The target is a bacterial protein containing a peptidase M23 domain. The site is a patch of β-strands and adjoining loops that mixes hydrophobic and charged side chains, and the binder is a 125-residue nanobody (VHH).

Target sequence: MPYSTAEGGNKGIDISAARGTPIYAAGAGKVVYVGNQLRGYGNLIMIKHNEDYITAYAHNDTLLVNNGQSVKAGQKIATMGSTDADSVRLHFQIRYRATAIDPLRYLPPQGSKPKC

Starting binder: QVQLVESGGGLVQAGGSLRLSCAASGSTSTISITGWYRQAPGKQRELVAAITSGGGTNYADSVKGRFTISRGNAKNTVYLQMNSLSVEDTAVYYCAATHFLIEGLITSENIWSFWGQGTQVTVSS

Modelled complex:
Amino acid sequence: MPYSTAEGGNKGIDISAARGTPIYAAGAGKVVYVGNQLRGYGNLIMIKHNEDYITAYAHNDTLLVNNGQSVKAGQKIATMGSTDADSVRLHFQIRYRATAIDPLRYLPPQGSKPKC
Amino acid sequence: QVQLVESGGGLVQAGGSLRLSCAASGSTSTISITGWYRQAPGKQRELVAAITSGGGTNYADSVKGRFTISRGNAKNTVYLQMNSLSVEDTAVYYCAATHFLIEGLITSENIWSFWGQGTQVTVSS
């Protein structure tokens, strides 16, 4: 499902694959959230990359990182699942400061989604 | 690209008041949240209060009703008014800021990108 700026629209992108598909960090950073307390996201990871950018990875089955952990670009951080979702998928967001932005504008074409 | 400088700390008698100031410089127009942390001897650093660029405030339960966070007229200075101080309020107080505004993350210490050097507050009995 593509990104949308409409109220109630998709704040990121959705990528479908098999349950258990590896989820990789989009860049190096520090984990600022690991949990399931943000309703609608299921098992969620957020990684702060610098003072301007955070990435978010939702609906995971298994979480492989802890809050406060440093990660490298391409490090496996989770497995794909369907927690708080109606199908198996990764929901991926990039946040620039206060705003969720279109991930496709920041990723290379083809293979631009977070590694799954 | 944001520098934070705290001032207003010092020694105060129990029951007294202090006002801390956090002056920001650099890219201040893009700060989304400014907060105050404190670290008492032998304890972990804890969030005391935070204020968003839109004026929303958040307080730790231990300080509600006694402490007030506010923004100065120029909007690049944030104040913490501390009333009814007790010895349990003795700590180093740090100003912190972030460009991020994500509901639910304000309590994560790692969200804060910029930190001041800290100012000592000592409450004597």

All structures and binding outcomes here are computed, and none has been checked by experiment. Residues are numbered sequentially along each chain, not by an antibody scheme.

The target's strands contribute Val32, Tyr33, Met46, Lys48, Tyr53 and Ile54, among others, while its loops supply Leu38, Glu51, Asp52, Arg97 and Ala98. The starting binder meets this surface mostly through CDR3. Each trial mutates the baseline, meaning the best design so far, and is compared with it.

## Trial 1: T30R

Would the T30R variant bind more weakly than the baseline, or more strongly? More weakly, by prediction. Thr30, in the binder's CDR1, rests against the target's Arg97 and hydrogen-bonds to it. The variant has no reliable pose to inspect, but placing one arginine beside another may cause repulsion. Thr30 stays.

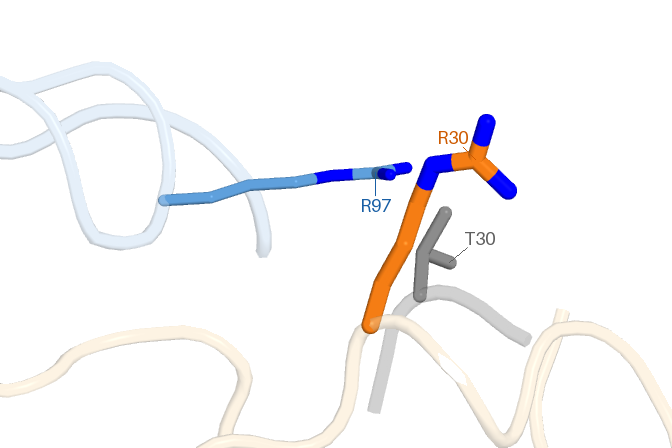
T30R beside target Arg97, with the old side chain gray, the new one orange and target residues blue. Each close-up shows one of several predicted models, with close polar atoms joined by dashes; a bond that most other predictions lack is treated as absent in the text.

## Trial 2: F100M

Does the F100M variant lose affinity? Yes, the predicted loss is large. The binder's Phe100, in CDR3, nestles among target Lys48, Glu51, Asp52, Tyr53, Ile54 and Arg97. The methionine variant cannot be placed with confidence, though a flexible chain is plausibly a poor substitute for a broad, rigid ring.

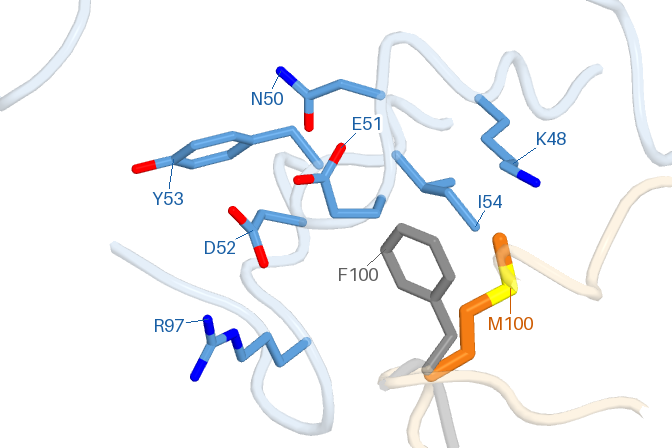
F100M laid onto the earlier design's pose, with target residues including Lys48, Tyr53, Ile54 and Arg97.

## Trial 3: S113T

After S113T, does the binder hold the target more or less avidly? Far less avidly, the modelling suggests. CDR3's Ser113 hydrogen-bonds to target Lys48 and lies against target Glu51. Threonine keeps a hydroxyl, so its added methyl group may be the difficulty, but no dependable pose confirms this.

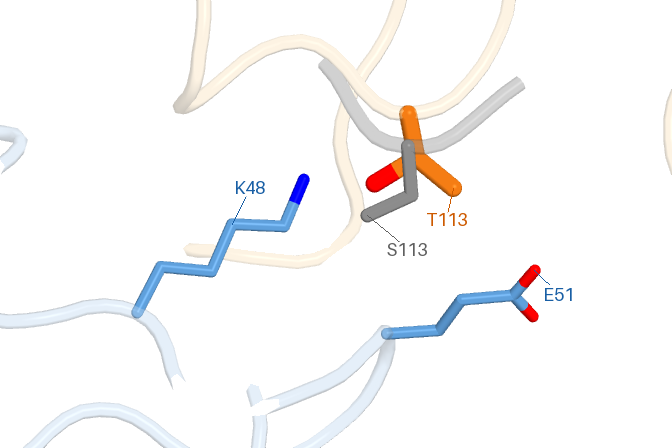
S113T with target Lys48 and Glu51.

## Trial 4: G104I

Would you expect G104I to destabilise the complex? No, the complex is predicted to be stabilised. Gly104 in CDR3 makes no lasting contact, whereas isoleucine reaches target Tyr33 and Leu38. Covering these hydrophobic side chains probably outweighs the contact lost between binder Ile102 and target Ile54. G104I joins the baseline.

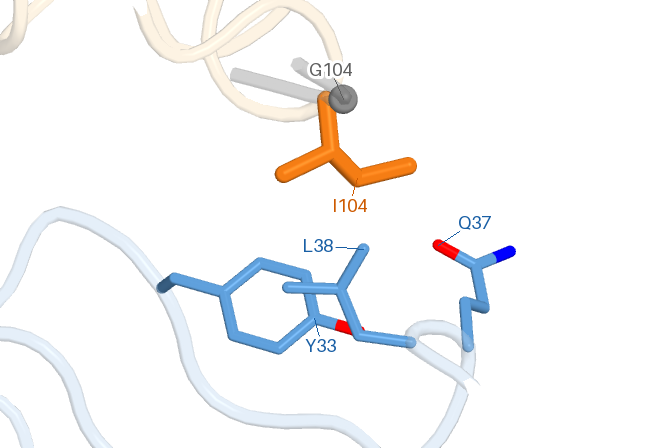
G104I with target Tyr33, Gln37 and Leu38.

## Trial 5: H99R

Does H99R do anything to binding at all? Yes, it strengthens the computed binding. CDR3's His99 lies against target Glu51 and Arg97. Arginine gives up the Glu51 contact but forms a salt bridge with target Asp52 and a backbone-to-backbone hydrogen bond with target Ala98. These gains apparently offset resting against the like-charged Arg97. H99R is carried forward with G104I.

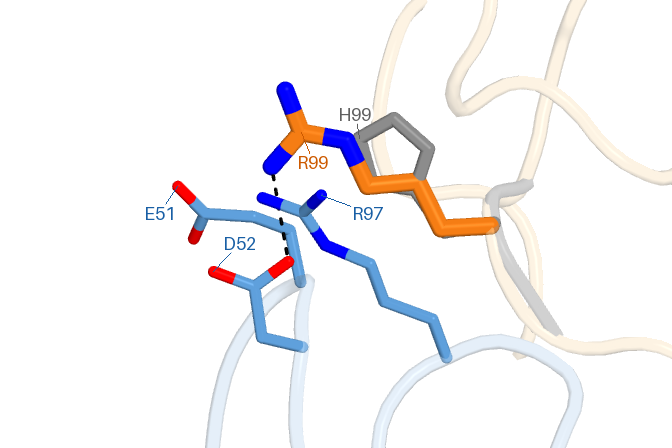
H99R with target Glu51, Asp52 and Arg97.

## Trial 6: T30Y

Would T30Y make binding weaker than the baseline's, or stronger? Weaker, as modelled. In this baseline, binder Thr30 simply leans on target Arg97, and tyrosine does the same. Binder Arg99, however, loses its backbone bond to target Ala98 while gaining contact with target Glu51. Together with T30R, this suggests that large side chains fit poorly at this CDR1 position.

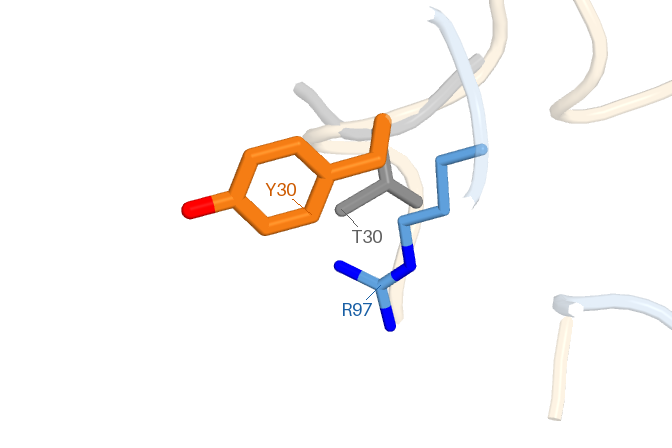
T30Y with target Arg97.

## Trial 7: S113Y

Does the S113Y variant lose affinity for the target? Yes, it is expected to lose a great deal. Tyrosine replaces the binder's small serine beside target Lys48 and Glu51, and no trustworthy pose results. Threonine and tyrosine both offer a hydroxyl, so the likely requirement is serine's compact shape.

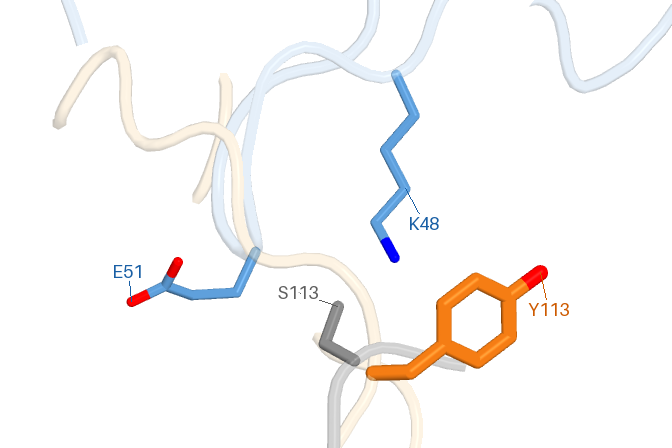
S113Y laid onto the earlier design's pose, with target Lys48 and Glu51.

## Trial 8: F114H

After F114H, is the target bound more or less avidly? Much less avidly, according to the prediction. CDR3's Phe114 sits against target Glu51, while the more polar histidine finds no stable contact. Target Lys48 also loses hydrogen bonds from binder Ser113 and the backbone of binder Ile111, although binder Ile102 regains target Ile54. The phenyl ring may hold this stretch of the loop in place.

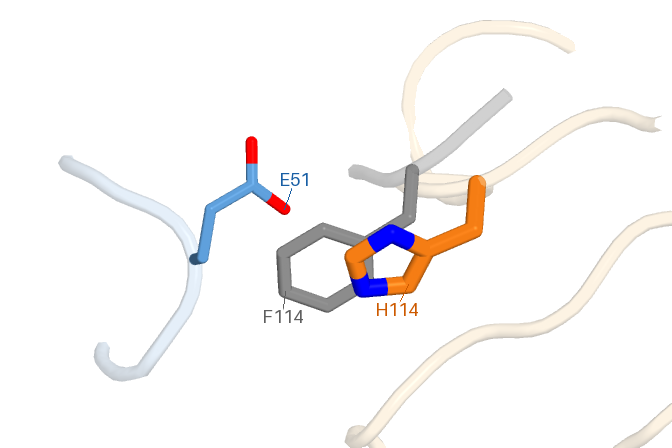
F114H with target Glu51.

## Trial 9: S32I

Would you expect S32I to destabilise the complex? Yes, the modelled complex is greatly destabilised. The binder's Ser32, in CDR1, only grazes target Ala98. Isoleucine makes no persistent contact, and binder Arg99 loses its backbone bond to Ala98. A branched side chain may crowd CDR3, but the contacts do not fully explain so large an effect.

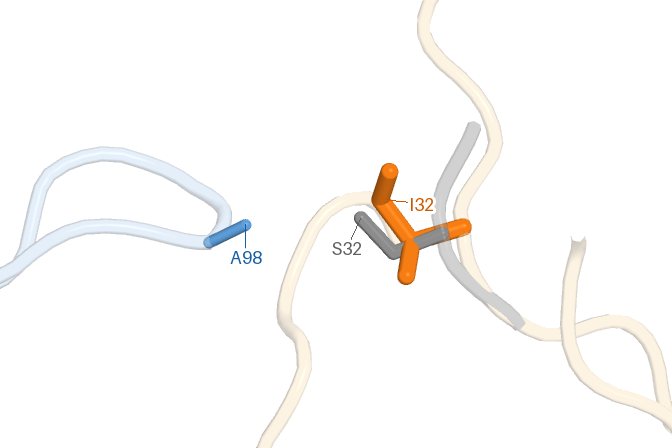
S32I with target Ala98.

## Trial 10: L101Y

Does L101Y affect binding at all? Yes, it is predicted to weaken it. Leucine and tyrosine at this CDR3 position both touch target Ala98, but with tyrosine the backbone bond between binder Arg99 and Ala98 disappears. The larger ring perhaps nudges the loop out of alignment without adding a useful contact.

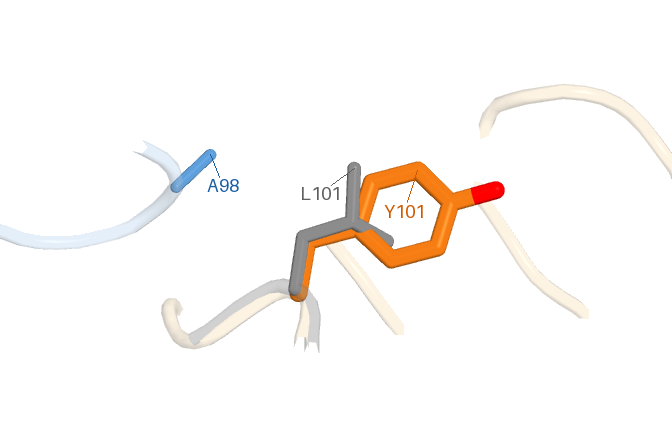
L101Y with target Ala98.

## Trial 11: L105I

Would the L105I variant bind more weakly or more strongly? Far more weakly, by computation. CDR3's Leu105 covers a hydrophobic patch of target Val32, Tyr33 and Met46, which isoleucine fails to engage. Binder Ile102 also leaves target Arg95, and binder Ser108 loses its hydrogen bond to the Val32 backbone.

New contacts do not compensate: binder Glu103 touches target Leu38 and forms a salt bridge with Arg95, and binder Ile111 meets Val32. Since leucine and isoleucine are isomers, shape probably matters here beyond hydrophobicity.

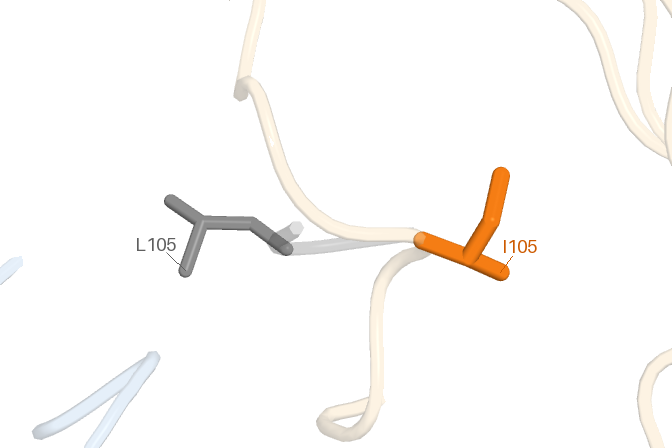
L105I with the old binder laid onto the new pose, where no target residue is close enough to draw.

## Trial 12: F100I

Does F100I cost the binder affinity? Yes, predicted affinity falls steeply. Isoleucine keeps the ring's contacts with target Lys48, Glu51, Asp52 and Ile54 but misses Tyr53 and Arg97. Binder Leu101 gains a backbone bond to Arg97, while binder Arg99 and Asn110 lose theirs to target Ala98 and Lys48, respectively. Like methionine, isoleucine seems unable to fill the ring's space.

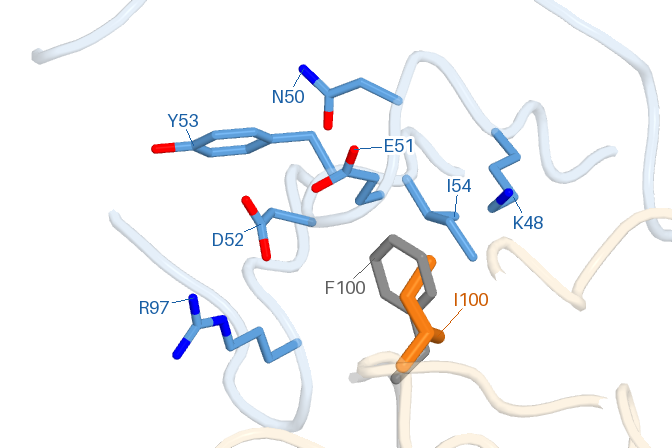
F100I with target residues including Lys48, Tyr53, Ile54 and Arg97.

## Trial 13: F114L

After F114L, does the binder grip more or less avidly? Far less avidly in the model. Leucine loses phenylalanine's contact with target Glu51. As with histidine, binder Ile111 and Ser113 lose their hydrogen bonds to target Lys48, and here binder Arg99's bond to target Ala98 goes too. Hydrophobicity alone appears insufficient to support the loop.

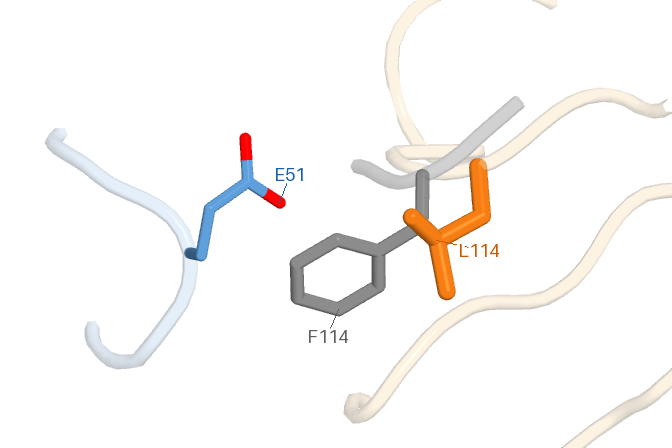
F114L with target Glu51.

## Trial 14: I111F

Would you expect I111F to destabilise the complex? No, its computed stability rises. CDR3's Ile111 contributes a backbone hydrogen bond to target Lys48. Phenylalanine keeps it and also reaches target Ile54. Binder Ile102 returns to Ile54 as well, and binder Trp112 gains a backbone bond to Lys48. The ring plausibly completes a hydrophobic cluster that steadies the loop. I111F enters the baseline.

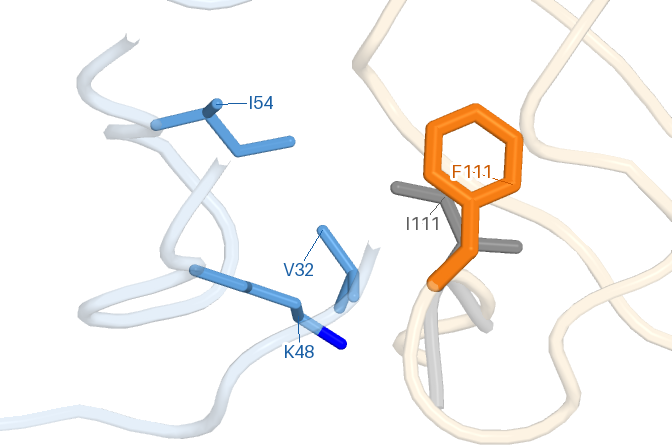
I111F with target Val32, Lys48 and Ile54.

## Trial 15: F111Q

Does F111Q do anything to binding? Yes, it sharply weakens predicted binding. The binder gives up the ring that lies on target Ile54, and its pose becomes uncertain. Glutamine could in principle keep the backbone bond to target Lys48, so the likelier problem is a polar amide in hydrophobic surroundings. Phe111 stays.

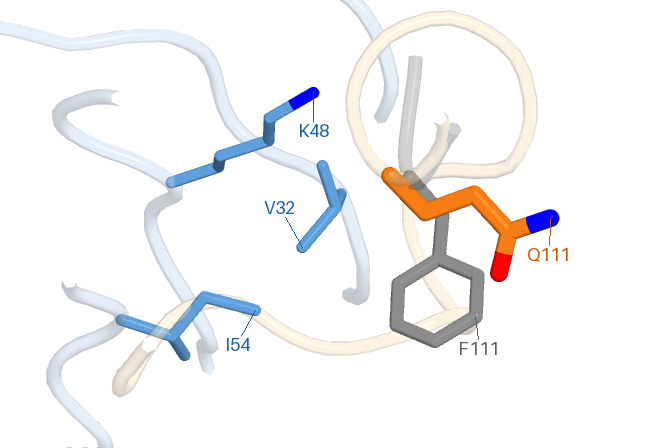
F111Q laid onto the earlier design's pose, with target Val32, Lys48 and Ile54.

## Trial 16: L105Y

Would the L105Y variant be a weaker binder than the baseline, or a stronger one? Much weaker is the prediction. Tyrosine keeps none of leucine's contacts with target Val32, Tyr33 and Met46. Binder Ile102 leaves target Ile54, and binder Phe111 loses its backbone bond to target Lys48. As with L105I, a salt bridge from binder Glu103 to target Arg95 appears without making up the loss. The patch seems to suit leucine's particular shape.

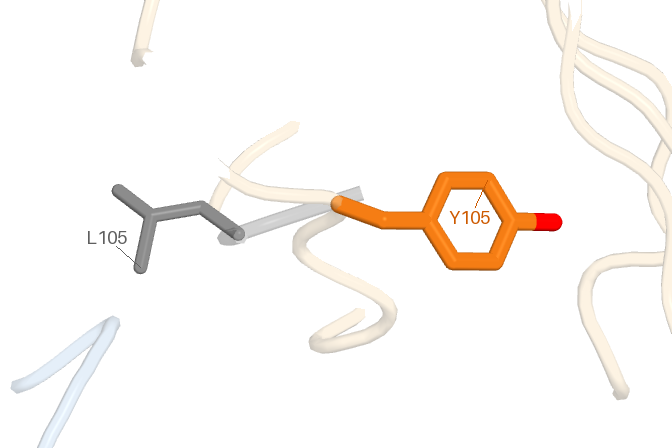
L105Y with the old binder laid onto the new pose, where no target residue is near enough to show.

## Trial 17: F100E

Does the F100E variant lose affinity? Yes, the computed loss is large. Of phenylalanine's partners, glutamate retains only target Ile54 and Arg97, and binder Asn110 and Trp112 lose their backbone bonds to target Lys48. The missing ring is again the probable cause, perhaps compounded by negative charge near target Glu51 and Asp52.

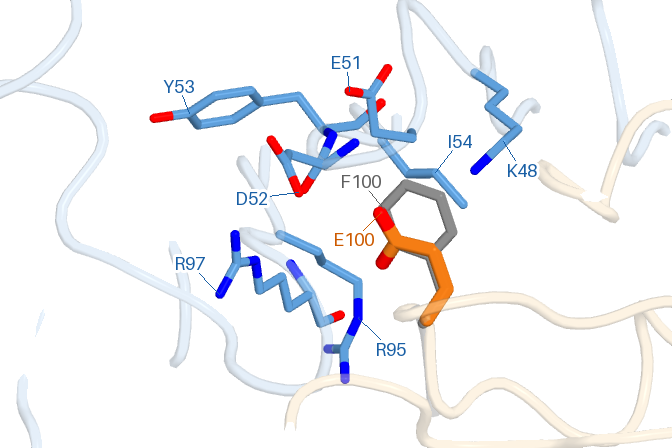
F100E with target residues including Lys48, Glu51, Asp52, Ile54 and Arg97.

## The resulting design

The best design of the series carries H99R/G104I/I111F. It is predicted to bind far better than the start, and its modelled interface is moderately confident.

Final binder: QVQLVESGGGLVQAGGSLRLSCAASGSTSTISITGWYRQAPGKQRELVAAITSGGGTNYADSVKGRFTISRGNAKNTVYLQMNSLSVEDTAVYYCAATRFLIEILITSENFWSFWGQGTQVTVSS

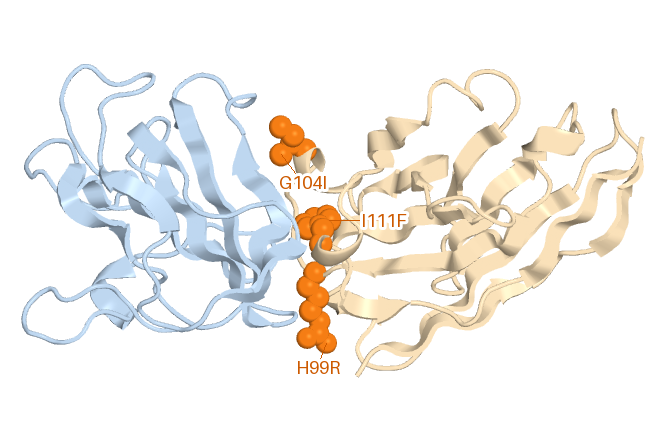
The whole final complex, with the target pale blue, the binder pale orange and the side chains changed by H99R/G104I/I111F as orange spheres.

The predictions favor a binder whose CDR3 fits closely over the target's hydrophobic residues. That means phenylalanine at binder positions 100 and 111, joining Ile102 around target Ile54; leucine at 105, on target Val32, Tyr33 and Met46; and isoleucine at 104, against target Tyr33, Gln37 and Leu38.

Among polar contacts, they favor binder Arg99 paired with target Asp52, and hydrogen bonds from binder residues 110 to 113 to target Lys48. That arrangement seems to depend on a small serine at 113 and a phenyl ring at 114.

They argue against enlarging the binder's Thr30, Ser32, Leu101 or Ser113, and against polar replacements for its phenylalanines at 100, 111 and 114. Even conservative swaps are best avoided at binder positions 100, 105, 113 and 114, where every alternative tried carries a large predicted cost.